The target was the protein component of ribonuclease P, the enzyme that trims precursor tRNAs, from Clostridiales Family XVII. Incertae Sedis. The site spanned helices, strands and loops, mixing hydrophobic side chains with many arginines and lysines.

Target sequence: MAQFQRLKRRADFGRVFRFGRTVGDRYMVLFILSNDGVASRIGFTTQRSAGSAVKRNRIRRRLRALFSLFAENVTPCGDLIILGKKPVLTEDWDRLVHSLHKLLVRAGCLKKQL

The binder was a nanobody, starting from this sequence: QVQLVESGGALVQPGGSLRLSCAASGFILEILNSRWYRQAPGKEREWVAGIVLLIDFKSYEDSVKGRFTISRDDARNTVYLQMNSLKPEDTAVYYCAKLIYVGERTFKDYWGQGTQVTVSS

Here is the predicted structure of the unmutated complex.
């Protein structure tokens, strides 16, 4: 259920940005830093130009909700950061779900039979 | 179709400064990151500095922190590496790499041809 802990420390975000591999589309960018660690961690961020603090917080809320749909089916892939772009504010929910699904598949982060 | 061109490499004395540029041209929808690498003769290529453009996150190899600074000009799809307090150990071919989206399904890495930096008296 809560198999992902939250990335909280700035240094941990920095390591993923520096060393992690990347997949993305017009809505989101996933940063993945594989590790042999025991627990996977998840972080959420937004593009710098996404707007006001209110808009950036809304993007983060939508990203968290999106990820929760897949969390039980995400394989342990180390540290994962999802960066939301401005279109996440207004795009249709089902399109965002499809986008994250495709990105998780490209990243090799989903269990295959699902 | 996408091309990266590094420029600014030169011969300088120890303690000197150089500014490298890396410009991307061609059809580009988005650049996610830009990175600088260097390779000295007989050594493996090593990462030097990078920037994740969407969040303006800059990072540096420990040996260049405080001496090198990465910056950007988004209008020209260009990043710069300002290299101060240059040492003979900084002698290398410097390469630029960018992760670029051109309308396909994913971002792809593009590399420049390199620019020679030589630090010697």
């Amino acid at each position: 259920m809560a198999q992902f802990q939250r990335l909280k420390r700035r240094a941990d975000f920095g390591r993923v940005f520096r060393f992690g591999r990347t997949v993305g589309d017009r809505y989101m960018v996933l940063f993945i830093l594989s590790n042999d660690g025991v627990a996977s961690r998840i972080g959420f961020t937004t593009q710098r130009s996404a707007g006001s603090a209110v808009k950036r917080n809304r993007i983060r809320r939508r990203l968290r909700a999106l990820f929760s749909l897949f969390a039980e089916n995400v394989t342990p892939c180390g540290d994962l950061i999802i960066l939301g772009k401005k279109p996440v504010l207004t795009e249709d929910w089902d399109r965002l779900v499809h986008s994250l699904h495709k990105l998780l598949v490209r990243a090799g982060c989903l269990k295959k039979q699902l | 179709q996408v091309q990266l061109v590094e420029s600014g490499g030169a011969l300088v004395q120890p303690g000197g400064s150089l500014r490298l540029s890396c410009a991307a041209s061609g059809f580009i929808l988005e650049i996610l990151n830009s990175r600088w690498y260097r390779q000295a003769p007989g050594k493996e290529r090593e990462w030097v500095a990078g920037i994740v453009l969407l969040i303006d996150f800059k990072s540096y190899e420990d040996s260049v922190k405080g001496r090198f600074t990465i910056s950007r000009d988004d209008a020209r799809n260009t990043v710069y590496l300002q290299m101060n307090s240059l040492k003979p150990e900084d002698t290398a071919v410097y390469y630029c790499a960018k992760l670029i989206y051109v309308g396909e399904r994913t971002f792809k890495d593009y590399w420049g041809q390199g620019t020679q930096v030589t630090v010697s008296s």

Numbering ran sequentially along each chain, without an antibody scheme. Each candidate was made from the best design so far, called the reference, and compared with it. All structures and binding effects were computed predictions, with no experiments behind them.

## Candidate 1: L54Y and I55L

In the binder's CDR2 loop, L54 rested against target Q47 and L83 and shared a backbone hydrogen bond with R48, while I55 touched target F17. With L54Y and I55L, computed binding fell sharply. No reliable pose emerged, so crowding by the larger tyrosine was only a possible explanation.

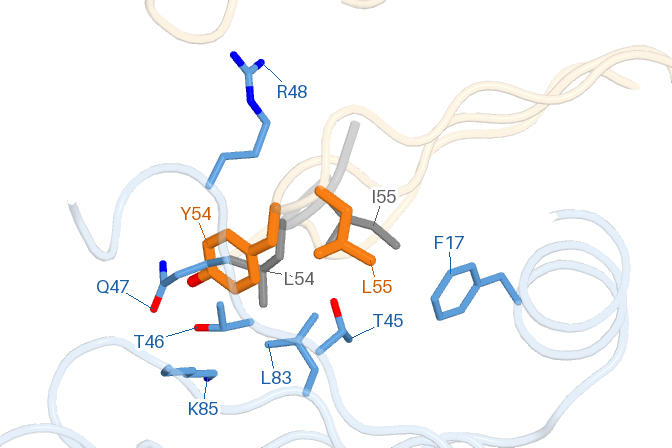
L54Y and I55L near target F17, Q47, R48 and L83, with old side chains gray, new ones orange and target residues blue. In every panel, a dashed line is a polar contact in that particular model; the text counts only contacts that most of the models share.

## Candidate 2: D56Q

D56Q removed the charge from a CDR2 aspartate that formed a salt bridge with target R48. The candidate was predicted to bind more weakly. Glutamine still lay against the arginine, which suggested that the lost charge pairing mattered.

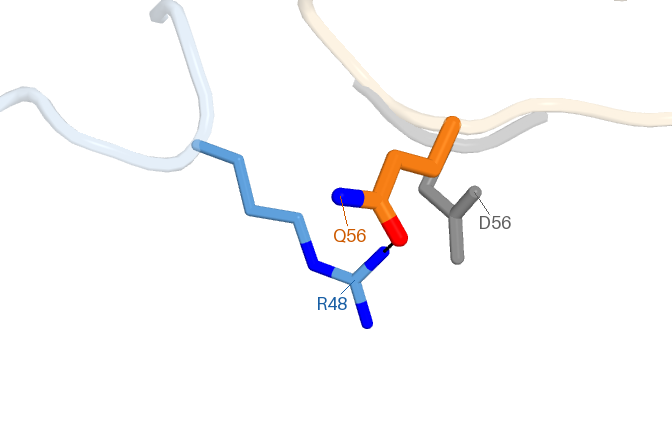
D56Q beside target R48.

## Candidate 3: L54S and F57T

L54S shortened the leucine lying on target Q47 and L83, and F57T removed the ring covering target G14 and F17. Computed binding went down steeply, and the binder could not be placed with confidence. Small polar side chains probably covered too little of this surface.

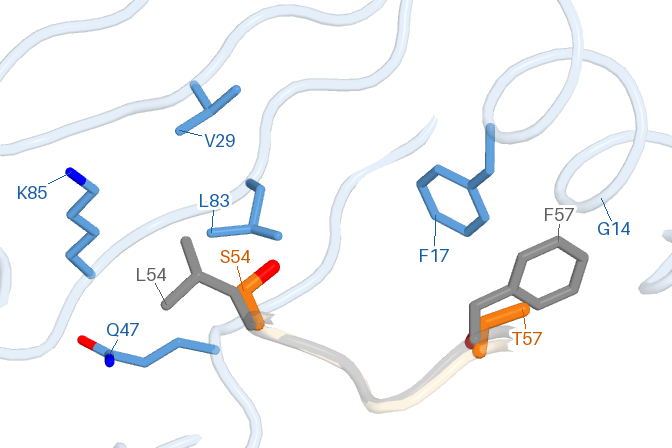
L54S and F57T laid onto the reference pose, near target G14, F17, Q47 and L83.

## Candidate 4: L54Y and D56Y

L54Y and D56Y put tyrosines in place of the leucine on target L83 and the aspartate paired with target R48. This design was predicted to bind far more weakly. It had no trustworthy pose, leaving added bulk and lost charge as possible causes.

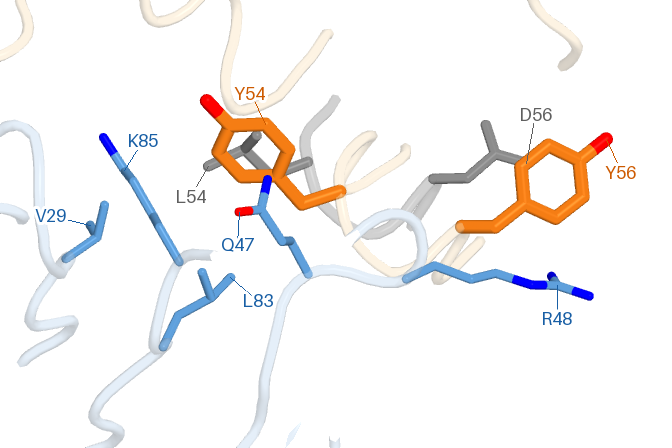
L54Y and D56Y with target Q47, R48 and L83.

## Candidate 5: V52L and F57I

V52L enlarged a CDR2 valine touching target F31, while F57I replaced the ring on target G14 and F17. A large drop in computed binding followed, again without a dependable pose. Both edits kept the side chains hydrophobic, so shape probably mattered too.

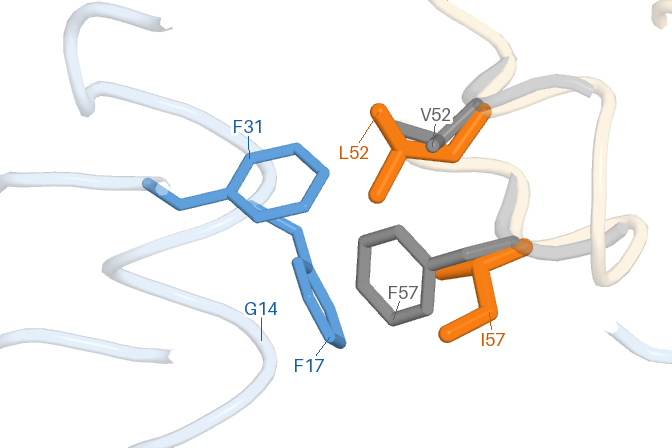
V52L and F57I laid onto the reference pose, near target G14, F17 and F31.

## Candidate 6: N33Q and Y101F

N33Q in CDR1 and Y101F in CDR3 changed residues that had no consistent contact with the target. The candidate was predicted to bind more tightly, and both edits entered the reference.

Q33 made a hydrogen bond to the backbone of target F17, plausibly because glutamine reaches farther than asparagine. F101 found no lasting partner, though neither edit was tested alone. Binder V52 moved from target F31 to F17, and binder L32 and I55 picked up target F31 and L83, respectively.

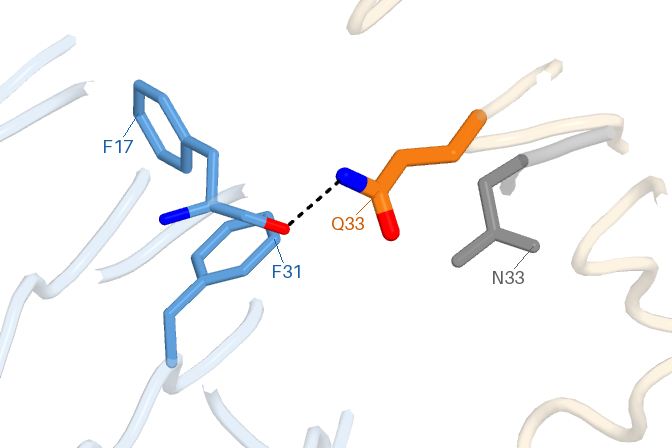
N33Q near target F17 and F31.

## Candidate 7: F57M and K58Y

In the new reference, binder F57 nestled against target R10, F13, G14 and F17, and the backbone of binder K58 hydrogen-bonded to R10. With F57M and K58Y, computed binding went down. Methionine retained only G14 and F17, and Y58 lost the hydrogen bond. A flexible chain may have covered this helix less well than a broad ring.

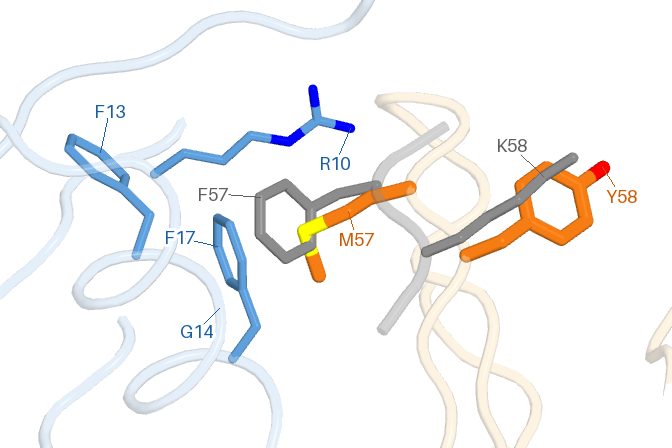
F57M and K58Y beside target R10, F13, G14 and F17.

## Candidate 8: Q33W and I55Q

Q33W replaced the glutamine bonded to the backbone of target F17, and I55Q replaced the isoleucine touching target F17 and L83. The pair was predicted to bind much more weakly. No credible pose remained to show whether the bulky tryptophan or the polar amide in a hydrophobic spot was responsible.

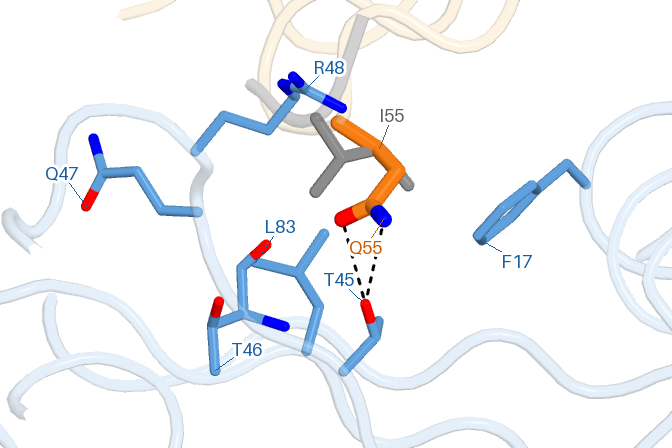
I55Q among target F17, T45, R48 and L83.

## Candidate 9: Q33P and D56E

Q33P removed the same hydrogen-bonding glutamine, while D56E lengthened the acid resting on target R48. Computed binding went down. Proline touched target T22 and F31, and glutamate formed a salt bridge with R48, but the binder shifted. Its E30 lost target K85 and its L32 left target V29 and F31, losses that apparently outweighed the new contacts.

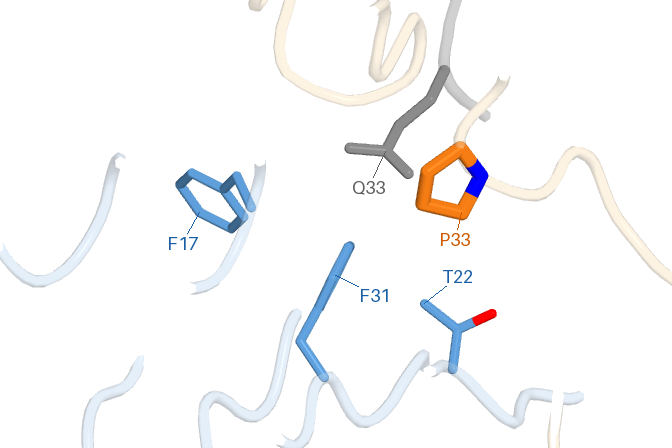
Q33P near target F17, T22 and F31.

## Candidate 10: E30Y and I55F

E30Y replaced the CDR1 glutamate paired with target K85, and I55F enlarged the residue on target F17 and L83. Computed binding fell heavily, and the pose became uncertain. A missing salt bridge or an oversized ring could each have contributed.

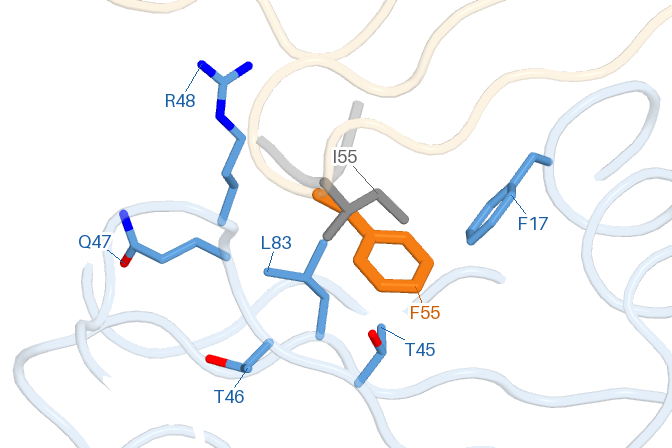
I55F among target F17, T45, R48 and L83.

## Candidate 11: R105D

Binder R105, in CDR3, made a backbone hydrogen bond to target R106, with the two positive side chains close together. R105D reversed its charge. The candidate was predicted to bind far more tightly and became the reference.

Aspartate formed salt bridges with target K102 and R106, and further contacts appeared, including binder L54 on target K85. This edit stood alone, so the gain belonged to it. Turning repulsion into attraction was the likely reason, and seemed to outweigh the nearness of the acidic target D25.

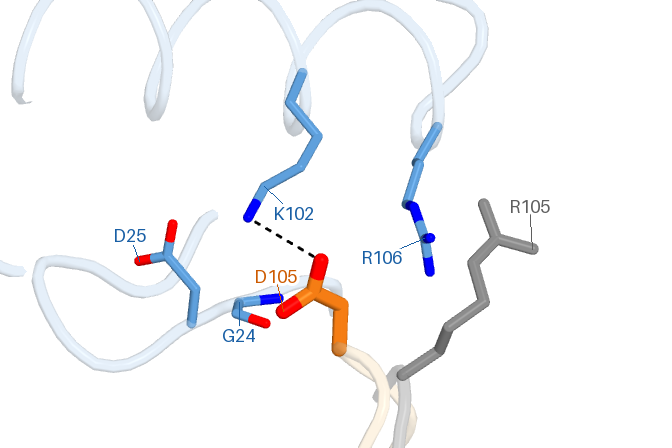
R105D with target G24, D25, K102 and R106.

## Candidate 12: D56Q

D56Q was applied to the updated reference, where the aspartate again formed a salt bridge with target R48. As before, computed binding went down. Glutamine kept the contact without the ionic pairing, strengthening the inference that a negative charge helped here.

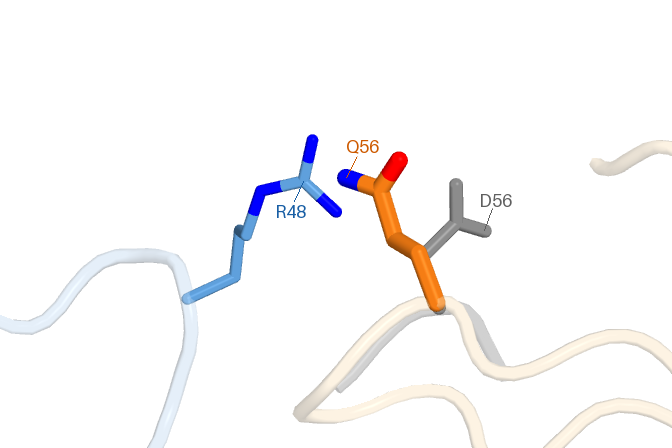
D56Q next to target R48.

## Candidate 13: V52I and L54I

V52I added a carbon to the valine on target F17, and L54I moved the branch point of the leucine on target Q47, L83 and K85. The result was predicted to bind far more weakly. I52 gained target F31, but I54 lost Q47 and K85 while keeping L83 and its backbone bond. Branching nearer the backbone may have shortened its reach, although the edits were not separated.

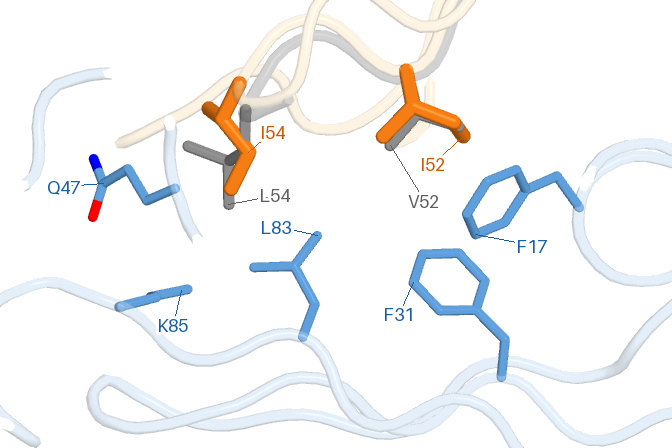
V52I and L54I near target F17, F31, Q47, L83 and K85.

## Candidate 14: F57L and D105E

F57L replaced the ring spanning target R10, F13, G14 and F17, and D105E extended the acid bridging target K102 and R106. Computed binding dropped a long way. Leucine touched only F17, and glutamate paired only with R106. Either loss could have contributed, since preserving chemical class did not preserve the fit.

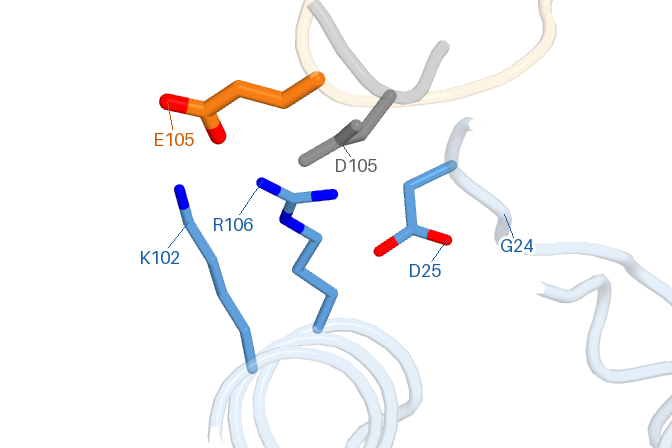
D105E with target D25, K102 and R106.

## Candidate 15: K108R

K108R exchanged one basic residue for another at a CDR3 position with no persistent target contact. Computed binding was essentially unchanged, and the edit was not kept. Arginine also found no regular partner, which probably explained the indifference.

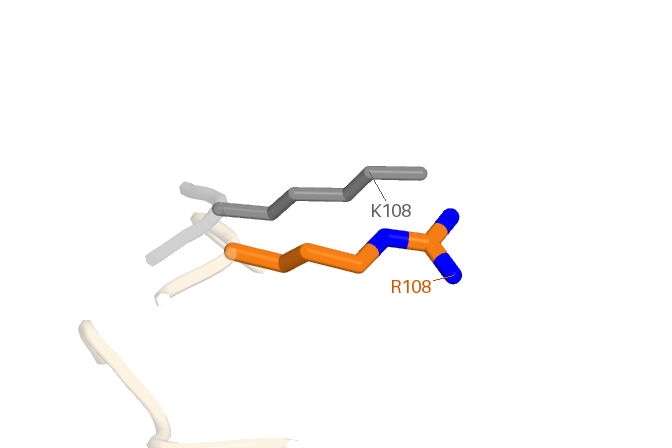
K108R, with no target residue near enough to draw.

## Candidate 16: E104Q and F107T

E104Q neutralized a CDR3 residue whose backbone bonded to target R106, and F107T shrank the side chain lying along target T22, V23 and G24. This candidate was predicted to bind much more weakly. Q104 disengaged, threonine merely grazed G24, and binder Q33 lost its bond to target F17. Losing hydrophobic cover on the strand may have loosened the wider interface.

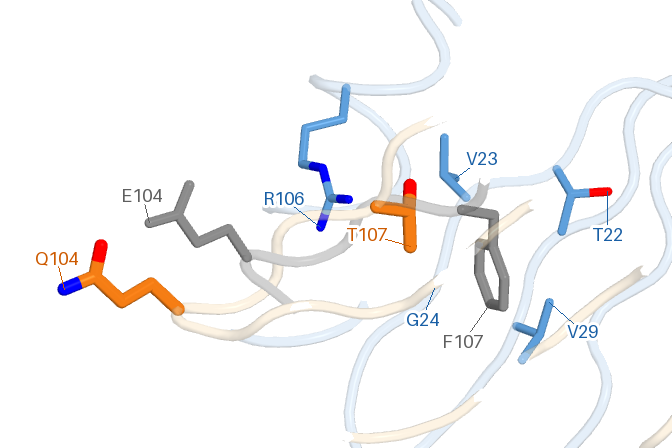
E104Q and F107T near target T22, V23, G24 and R106.

## Candidate 17: K58I and F107L

K58I changed the residue whose backbone bonded to target R10, and F107L replaced the ring along target T22, V23 and G24. Computed binding went up, and both edits were carried forward.

I58 kept the backbone bond. L107 touched only T22, while binder F101 settled onto target G24, V29 and K85. Leucine may have made room for that ring while staying hydrophobic. Removing a lysine near a basic surface could also have helped, so neither edit could take sole credit.

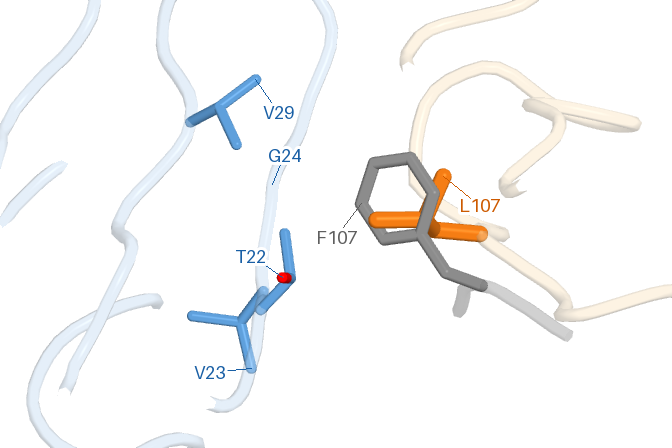
F107L beside target T22, V23, G24 and V29.

## Candidate 18: L99H

L99H placed a polar ring where a CDR3 leucine only brushed target T22. The design was predicted to bind more weakly. Histidine hydrogen-bonded to T22, but binder Q33, I55 and F57 lost contacts with target F17, T45 and R10, respectively. The new bond seemingly came at the expense of fit elsewhere.

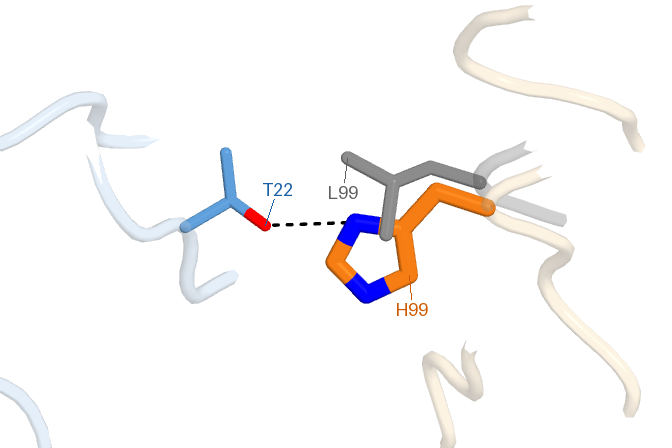
L99H beside target T22.

## The final design and what the predictions favored

Candidate 17 was the best overall. It carried N33Q, K58I, Y101F, R105D and F107L, and was predicted to bind far more tightly than the start.

Final sequence: QVQLVESGGALVQPGGSLRLSCAASGFILEILQSRWYRQAPGKEREWVAGIVLLIDFISYEDSVKGRFTISRDDARNTVYLQMNSLKPEDTAVYYCAKLIFVGEDTLKDYWGQGTQVTVSS

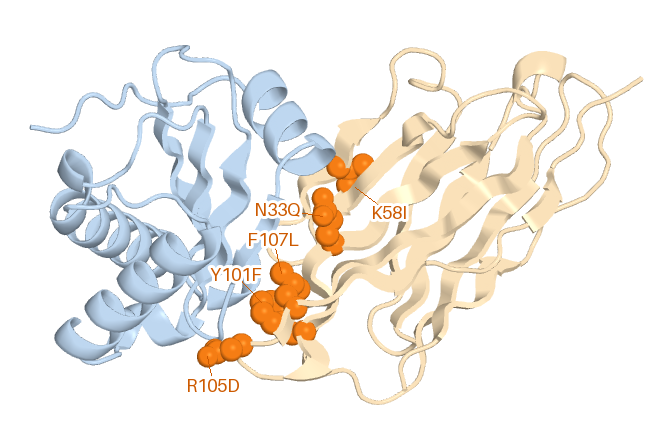
The final complex, with the target pale blue, the binder pale orange and side chains that differ from the start as orange spheres.

The predictions favored a closely fitted hydrophobic CDR2: binder V52 and I55 on target F17, binder L54 against target Q47, L83 and K85, and the ring of binder F57 across the target helix from R10 to F17. Every candidate that altered these positions lowered computed binding, although each carried two edits.

Around that core, they favored acids facing the target's basic residues. The clearest case was aspartate at binder position 105, near target K102 and R106. Aspartate also outperformed glutamine at 56, though its salt bridge with target R48 was absent from the final model. With less direct support, they favored binder E30 opposite target K85, Q33 reaching the target backbone, and hydrophobic F101 and L107 on the strands.

The things to avoid were positive charge beside target R106, changes of size, branching or polarity in the hydrophobic core, and new local contacts that cost established ones elsewhere.